Interviewer: How does a binder grip a helical surface where acidic side chains flank exposed leucines, with basic residues nearby? That is the problem posed by this site on tubulin-specific chaperone A from Trichonephila clavata.

The target: MSKEILVVLNRKRGSVKTQLTRIKDFINNPDEKDKIKLELKMDTLKSLRIKLSDIRNEYYEVVTKESDLEPLELEILDLEDDCEDIQSSSMEKFAELSQLL

The starting nanobody: QVQLVESGGGLVQPGGSLRLSCAASGFTFSDYAMAWFRQAPGKEREGVSWLSSRGRHTTYVDSVKDRFTISRHNANNTVYLQMNMLKPEDTAIYYCAARDLGPDGPGPGEYYYWGQGTQVTVSS

The predicted pose of the binder on its target:
Amino acid sequence: MSKEILVVLNRKRGSVKTQLTRIKDFINNPDEKDKIKLELKMDTLKSLRIKLSDIRNEYYEVVTKESDLEPLELEILDLEDDCEDIQSSSMEKFAELSQLL
Amino acid sequence: QVQLVESGGGLVQPGGSLRLSCAASGFTFSDYAMAWFRQAPGKEREGVSWLSSRGRHTTYVDSVKDRFTISRHNANNTVYLQMNMLKPEDTAIYYCAARDLGPDGPGPGEYYYWGQGTQVTVSS
């Protein structure tokens, strides 16, 4: 039972990672100039940050050995760093798109 | 097929240093969390150091903290363990391990791929 829950949690984390990559690709695409689409991507980012927090809490509820939790926490920290990087890059892209108008 | 091959073990005097290498092939290296484990004679295998899949976060077992450093070089698909101020208690077979993020991955604390191990002996 706990192994099945961990498979689901691992899948949820993987989905967050994939969606973060898609947002990074959108921001880094110089042909993408639609500010409304960028705003929608940032709304998705907010949802993903909440999902990461939920996934972390579920790991703490399911994983009882401290030595098993430490590696999982490192993976969550990586994705939170990605969220911060995306937030910073989005602010730069908003500024660039505003100058084009 | 995923393969992990450790190297760099050997005999060293107390206070010495060794650098272990783990060459990886058969997977997208940057998607895996990496770790070093060790097994001393008559003891269970224990975790030594962990590195997140992005390589931004590390942790260590207390007994090696400030002496060992884990690092990753994605360009050559290699994980390193720099071991300084070695003690006789560090004598063990050292194993490289990898964990993927997929839904079929191992349970908590389990690793999907293991190397064959490399012997480190710290003796005067």
């Amino acid at each position: 039972m706990s192994k099945e829950i961990l498979v689901v949690l691992n899948r949820k984390r993987g989905s967050v990672k994939t969606q973060l990559t898609r947002i990074k690709d959108f921001i880094n695409n110089p042909d993408e100039k639609d500010k409304i689409k960028l705003e929608l991507k940032m709304d998705t980012l907010k949802s993903l940050r909440i999902k990461l927090s939920d996934i972390r809490n579920e790991y703490y509820e399911v994983v009882t050995k401290e030595s098993d939790l430490e590696p999982l926490e490192l993976e969550i920290l990586d994705l939170e760093d990605d969220c911060e990087d995306i937030q910073s890059s989005s602010m730069e892209k908003f500024a660039e798109l505003s100058q084009l108008l | 097929q995923v393969q992990l091959v450790e190297s760099g073990g050997g005999l060293v005097q107390p206070g010495g240093s060794l650098r272990l290498s783990c060459a990886a092939s058969g997977f997208t290296f940057s998607d895996y969390a990496m770790a070093w484990f060790r097994q001393a004679p008559g003891k269970e295998r224990e975790g030594v150091s962990w590195l997140s899949s992005r390589g931004r976060h590390t942790t260590y077992v207390d007994s090696v903290k400030d002496r060992f450093t884990i690092s990753r070089h994605n360009a050559n698909n290699t994980v390193y363990l720099q071991m300084n101020m070695l003690k006789p208690e560090d004598t063990a077979i050292y194993y490289c391990a990898a964990r993927d993020l997929g839904p079929d991955g191992p349970g908590p604390g389990e690793y999907y791929y293991w190397g064959q191990g490399t012997q480190v002996t710290v003796s005067s």

Designer: It has to suit both charged and greasy patches. Every structure and outcome here is a computed prediction, with no binding measured. Numbering runs sequentially along each chain, and substitutions are always in the binder.

Interviewer: Can I order Ser52Thr + Arg99Tyr without losing predicted binding? In CDR2, Ser52 touches target Leu74 and hydrogen-bonds to Asp78; in CDR3, Arg99 has no steady partner.

Designer: No, predicted binding drops sharply, and the model cannot place the binder reliably. Threonine's extra methyl may crowd a close contact, but this round cannot separate the two substitutions.

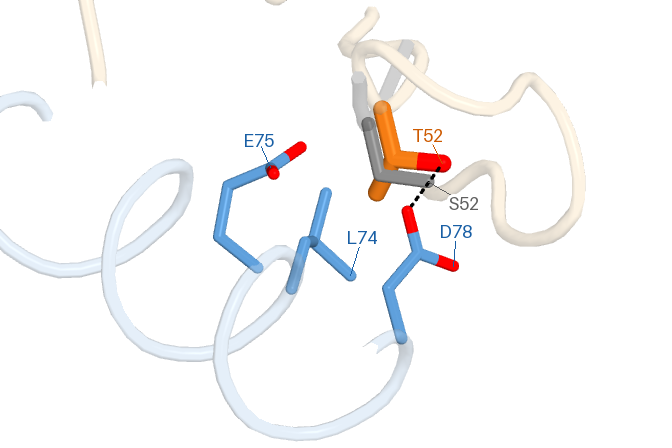
Ser52Thr near target Leu74, Glu75 and Asp78, with the old side chain gray, the new one orange and target residues blue. In every panel, a dashed line is a polar contact in that particular model; the text follows the consensus of the predictions, so the two can differ.

Interviewer: Should Ala33Arg be avoided? This CDR1 alanine grazes target Glu75.

Designer: Yes, modelled binding falls steeply, with no dependable pose. Despite the nearby acid, arginine probably lacks room.

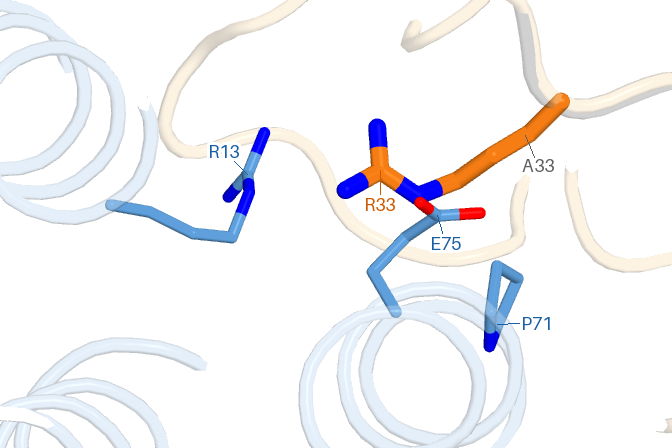
Ala33Arg laid onto the earlier pose, near target Arg13, Pro71 and Glu75.

Interviewer: Does Ser53Gln make the binder stick better? Ser53 hydrogen-bonds to target Glu75 and, through backbone, to Asp78.

Designer: No, predicted binding is worse. Glutamine only brushes those acids and target Lys17, apparently too long to reproduce serine's close hydrogen bonds.

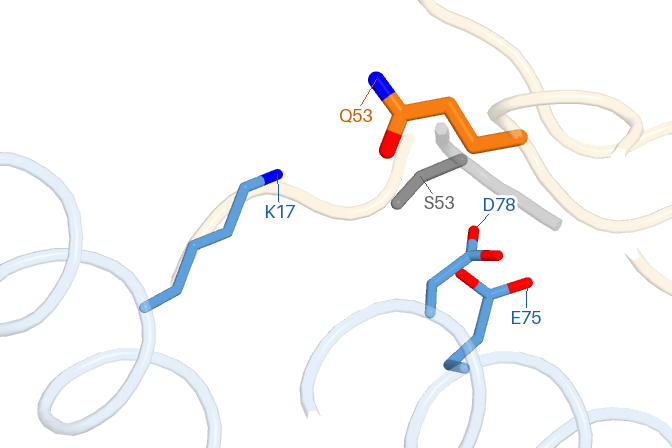
Ser53Gln with target Lys17, Glu75 and Asp78.

Interviewer: Does Gly55Ala + Arg56Asp + Leu101Ala retain, exceed or fall short of the parent sequence? Gly55 skims target Asp78, Arg56 forms salt bridges with Asp82 and Asp85, and Leu101 rests on Glu75.

Designer: It falls far short in the prediction, yielding no trustworthy pose. Putting aspartate among acids is the obvious suspect, though the other substitutions may contribute.

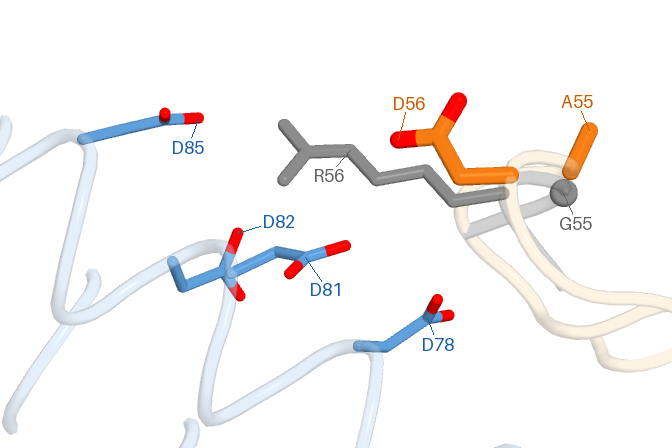
Arg56Asp and Gly55Ala near target Asp78, Asp81, Asp82 and Asp85.

Interviewer: Does Ser53Tyr + Thr58Ile + Pro108Lys improve or worsen things? Ser53 holds those two acids, Thr58 grazes target Leu74, and Pro108 lies against Leu6, Val63 and Asp68.

Designer: It worsens predicted binding, and the pose shifts. Tyr53 reaches target Asp82 but loses Glu75, Ile58 adds little, and Lys108 sits by target Arg11, where repulsion may hurt.

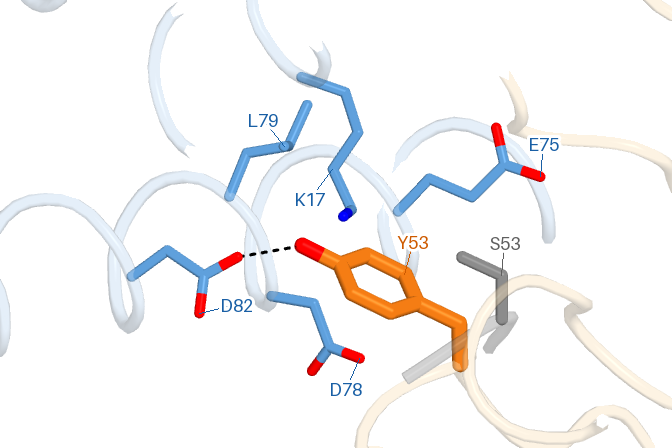
Ser53Tyr with target Lys17, Glu75, Asp78, Leu79 and Asp82.

Interviewer: Give me a call on Arg99Tyr alone, replacing that partnerless arginine: keep, cut or indifferent?

Designer: Keep; predicted binding improves, and this becomes the parent sequence. Tyrosine covers target Pro71 and Leu72 and hydrogen-bonds to the Asp68 backbone, so a ring with a polar tip seems to suit this patch. That casts suspicion on Ser52Thr in the opening round.

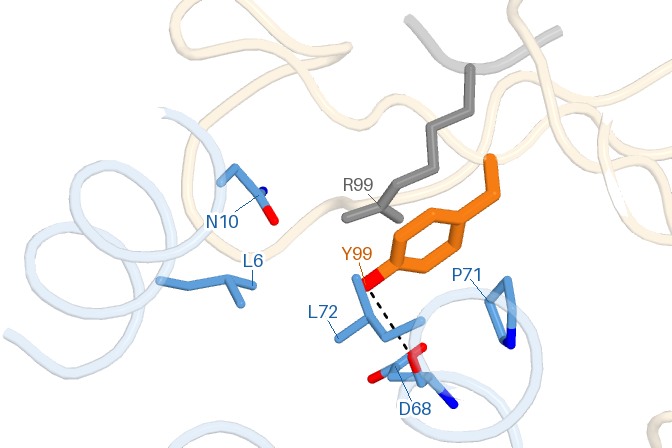
Arg99Tyr with target Leu6, Asn10, Asp68, Pro71 and Leu72.

Interviewer: Can I safely order Tyr99Leu + Pro103Phe + Tyr112His? Tyr99 has those new contacts, Pro103 touches target Val7, and Tyr112 hydrogen-bonds to the Ser67 backbone.

Designer: No, binding likely drops. Leu99 keeps only target Pro71, Phe103 moves to Arg11 and Gly14, and His112 has no steady contact. Losing both tyrosines' hydrogen bonds could explain it.

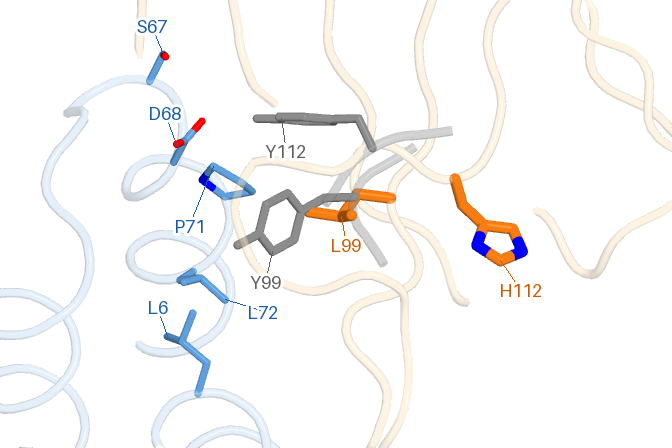
Tyr99Leu and Tyr112His near target Ser67, Asp68, Pro71 and Leu72.

Interviewer: Should Leu101Asn be avoided? Leu101 now lies against target Arg13, Leu72 and Glu75, with a backbone hydrogen bond to Asn10.

Designer: Not necessarily; it is predicted to be neutral. Asparagine hydrogen-bonds to target Asn10, perhaps offsetting the lost packing. The parent sequence keeps leucine.

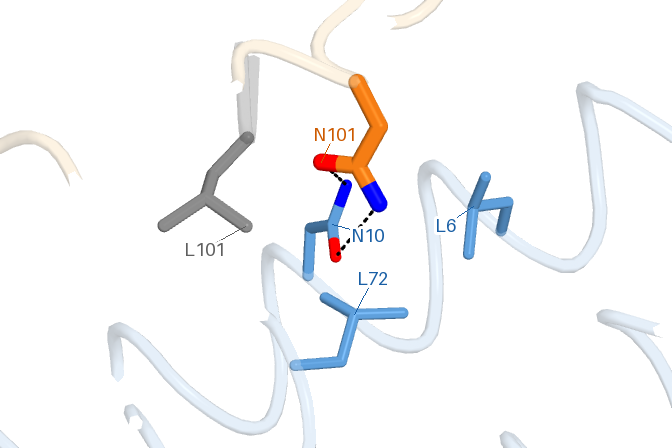
Leu101Asn near target Leu6, Asn10 and Leu72, with the old binder laid onto the new pose.

Interviewer: Does Arg56Lys strengthen the grip? Arg56 currently pairs with target Asp81 and Asp85.

Designer: No, modelled binding stays roughly level, and arginine remains. Lysine only skims target Asp78 and Asp81, suggesting that positive charge nearby matters more than particular salt bridges.

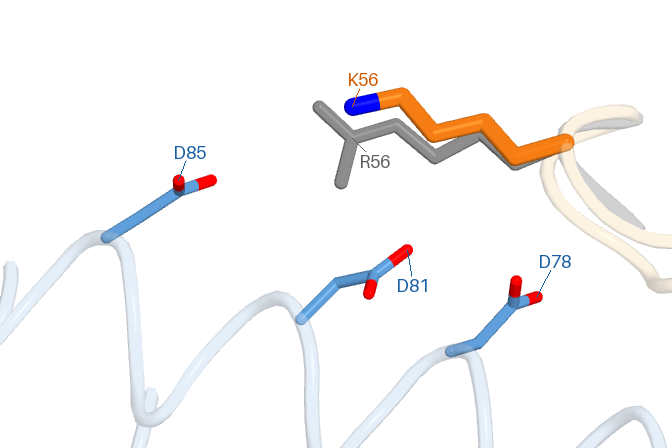
Arg56Lys with target Asp78, Asp81 and Asp85.

Interviewer: How does Arg54Ser + Tyr111Leu compare with the parent sequence? Arg54 touches target Asp78 and pairs with Asp82, close to positive Lys17. Tyr111 rests on target Leu6 and Asp68.

Designer: It exceeds it in predicted binding, and both substitutions carry forward. Ser54 adds a hydrogen bond to target Asp78, Leu111 meets Met1 and Asp68, and binder Arg56 switches to Asp78 and Asp82. Relieved repulsion may help, but neither substitution is isolated.

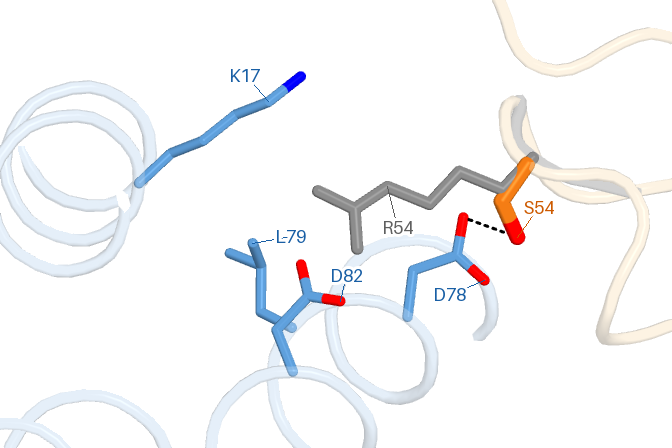
Arg54Ser with target Lys17, Asp78, Leu79 and Asp82.

Interviewer: Does Leu111Val improve or worsen that contact with target Met1 and Asp68?

Designer: It worsens predicted binding. Valine, probably too short, finds no steady partner, and binder Tyr99 loses target Asp68 and Leu72.

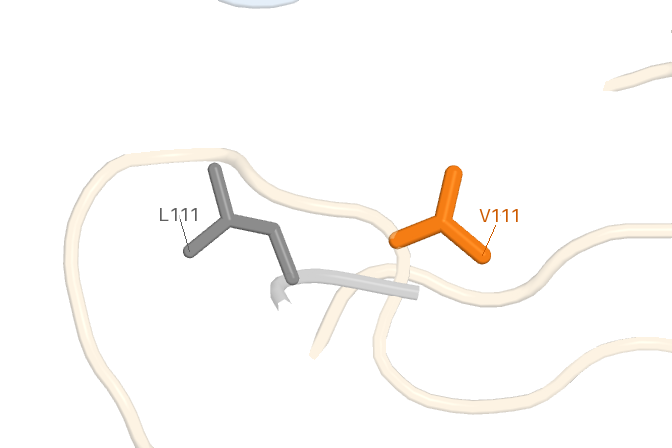
Leu111Val, with the old binder laid onto the new pose and no target residue close enough to draw.

Interviewer: Your call on Ala33Val + Ser52Thr + Ser53Asp? Ala33 now touches target Pro71 and Glu75, Ser52 holds Leu74 and Asp78, and Ser53 hydrogen-bonds to Glu75 and Asp78.

Designer: Cut; predicted binding worsens greatly. Val33 and Thr52 preserve their contacts, so threonine can fit here. Asp53 pairs with target Lys17 but loses serine's hydrogen bonds and faces negative Asp78, a plausible cause.

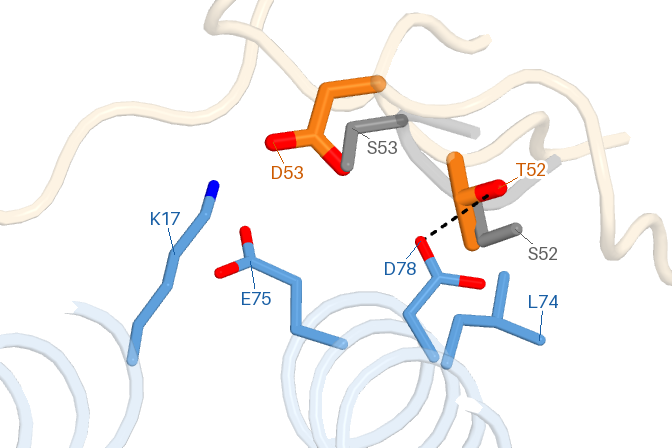
Ser52Thr and Ser53Asp with target Lys17, Leu74, Glu75 and Asp78.

Interviewer: Can I order Thr58Ser + Leu101Asn without worry? Thr58 skims target Leu74, while Leu101 contacts Asn10, Arg13 and Glu75.

Designer: No, expect a large drop. The pose shifts, Ser58 has no steady contact, and Asn101 drifts toward target Thr44, Ser47 and Lys51. Since Leu101Asn looks neutral in an earlier parent sequence, Thr58Ser or the combination may be responsible; the contacts don't settle it.

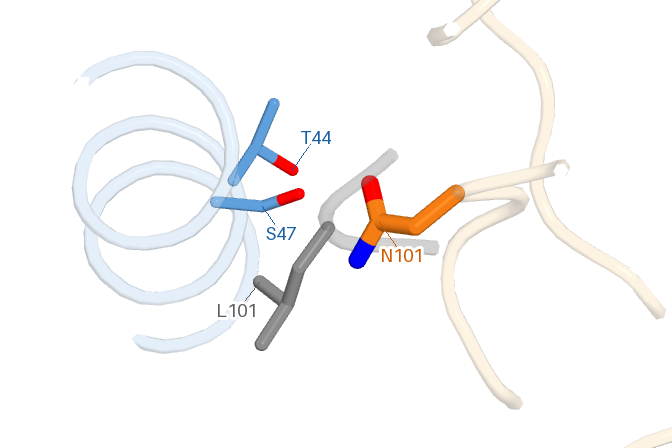
Leu101Asn near target Thr44 and Ser47, with the old binder laid onto the new pose.

Interviewer: Should Gly102Ala be avoided? That glycine has no steady target contact.

Designer: Not necessarily; the prediction is neutral. The added methyl merely brushes target Asn10, apparently offering little, and glycine stays.

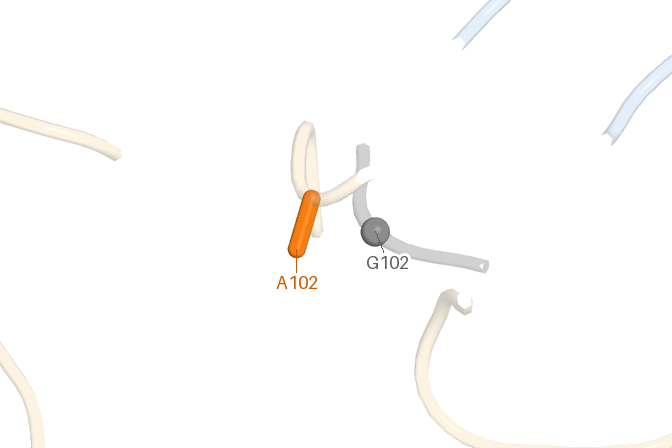
Gly102Ala, with no target residue close enough to draw.

Interviewer: Does Gly105Ser + Tyr112Gln make it stick better? Gly105 grazes target Lys3, and Tyr112 hydrogen-bonds to the Ser67 backbone.

Designer: No, computed binding is worse. Ser105 gains a backbone hydrogen bond to target Asn10, but Gln112 only skims Asp68. Losing the large ring may outweigh that gain.

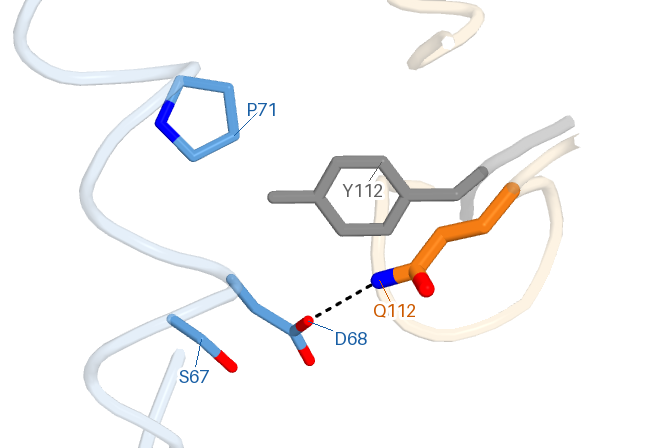
Tyr112Gln near target Ser67, Asp68 and Pro71.

Interviewer: Does Ser52Glu retain, exceed or fall short? Ser52 still sits against target Leu74 and Asp78.

Designer: It falls far short in the model. The binder adopts a different pose, pairing Glu52 with target Lys46. Presumably a long acid cannot settle beside Asp78.

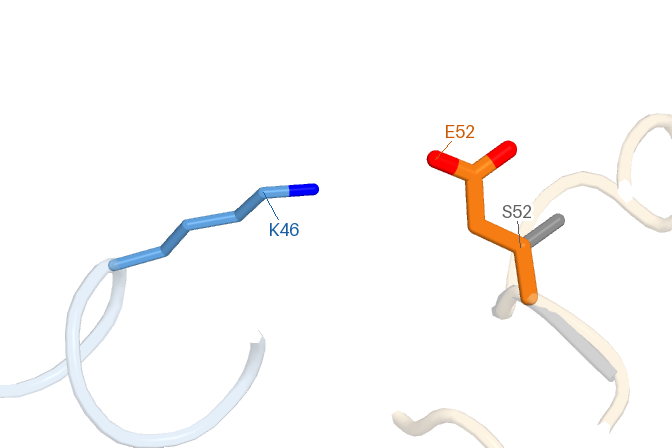
Ser52Glu with target Lys46, with the old binder laid onto the new pose.

Interviewer: Does Asp31Ser + Tyr112Asn improve or worsen matters? Asp31 now only brushes target Lys17, and Tyr112 bonds to Ser67.

Designer: It worsens predicted binding. Neither replacement makes steady contact. Again a smaller residue at 112 accompanies a loss, though never as the sole substitution.

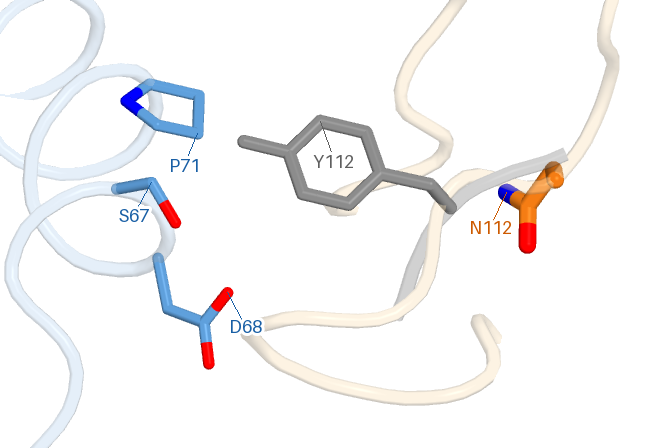
Tyr112Asn near target Ser67, Asp68 and Pro71.

Interviewer: Keep, cut or indifferent on Leu101Asn + Asp104Pro + Tyr112Trp? Leu101 contacts target Asn10, Arg13 and Glu75, Asp104 has no steady partner, and Tyr112 bonds to Ser67.

Designer: Keep all three; predicted binding improves. Trp112 hydrogen-bonds to target Asp68 and covers Pro71, while binder Asp100 gains a salt bridge to target Lys3. Asn101 skims target Arg13, and Pro104 makes no steady contact but might stiffen the loop. The larger ring is an attractive explanation, though the credit cannot be divided.

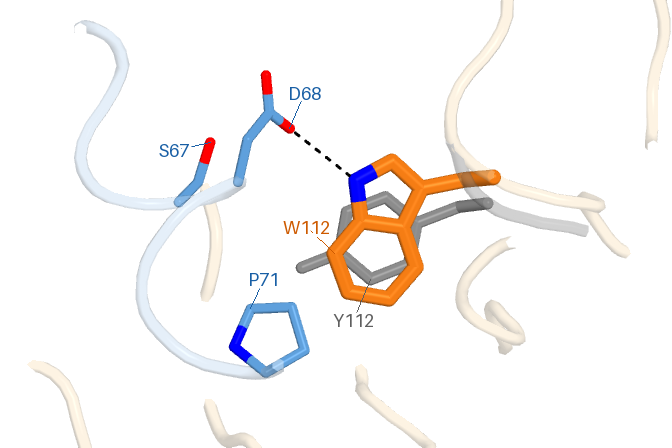
Tyr112Trp with target Ser67, Asp68 and Pro71.

Interviewer: Which design comes out best overall?

Designer: That one, carrying Arg54Ser + Arg99Tyr + Leu101Asn + Asp104Pro + Tyr111Leu + Tyr112Trp. It is predicted to bind far better than the start, with a confidently modelled interface.

Its sequence: QVQLVESGGGLVQPGGSLRLSCAASGFTFSDYAMAWFRQAPGKEREGVSWLSSSGRHTTYVDSVKDRFTISRHNANNTVYLQMNMLKPEDTAIYYCAAYDNGPPGPGPGELWYWGQGTQVTVSS

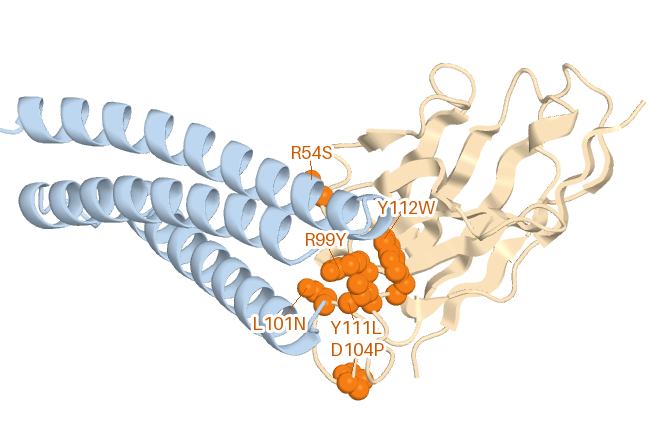
The final complex, with the target pale blue, the binder pale orange and side chains that differ from the start as orange spheres.

Interviewer: So what does this target want from a binder?

Designer: Around target Glu75 and Asp78, the predictions favor small hydrogen-bonding serines at binder positions 52 to 54. A positive residue at 56 suits the neighboring acids, while binder His57 covers target Leu74 and Leu77 and hydrogen-bonds to Asp81.

Around target Asp68, Pro71 and Leu72, they favor large rings that can hydrogen-bond, with tyrosine at 99 the clearest case and tryptophan at 112 a likely one. Position 111 needs leucine's reach toward target Met1, and binder Asp100 complements target Lys3. Positions 101 and 102 look more forgiving, though 101 depends on context.

The predictions argue against acids at 52, 53 or 56, bulk at 33 or 53, and shrinking 99, 111 or 112, with less certainty wherever several substitutions come together.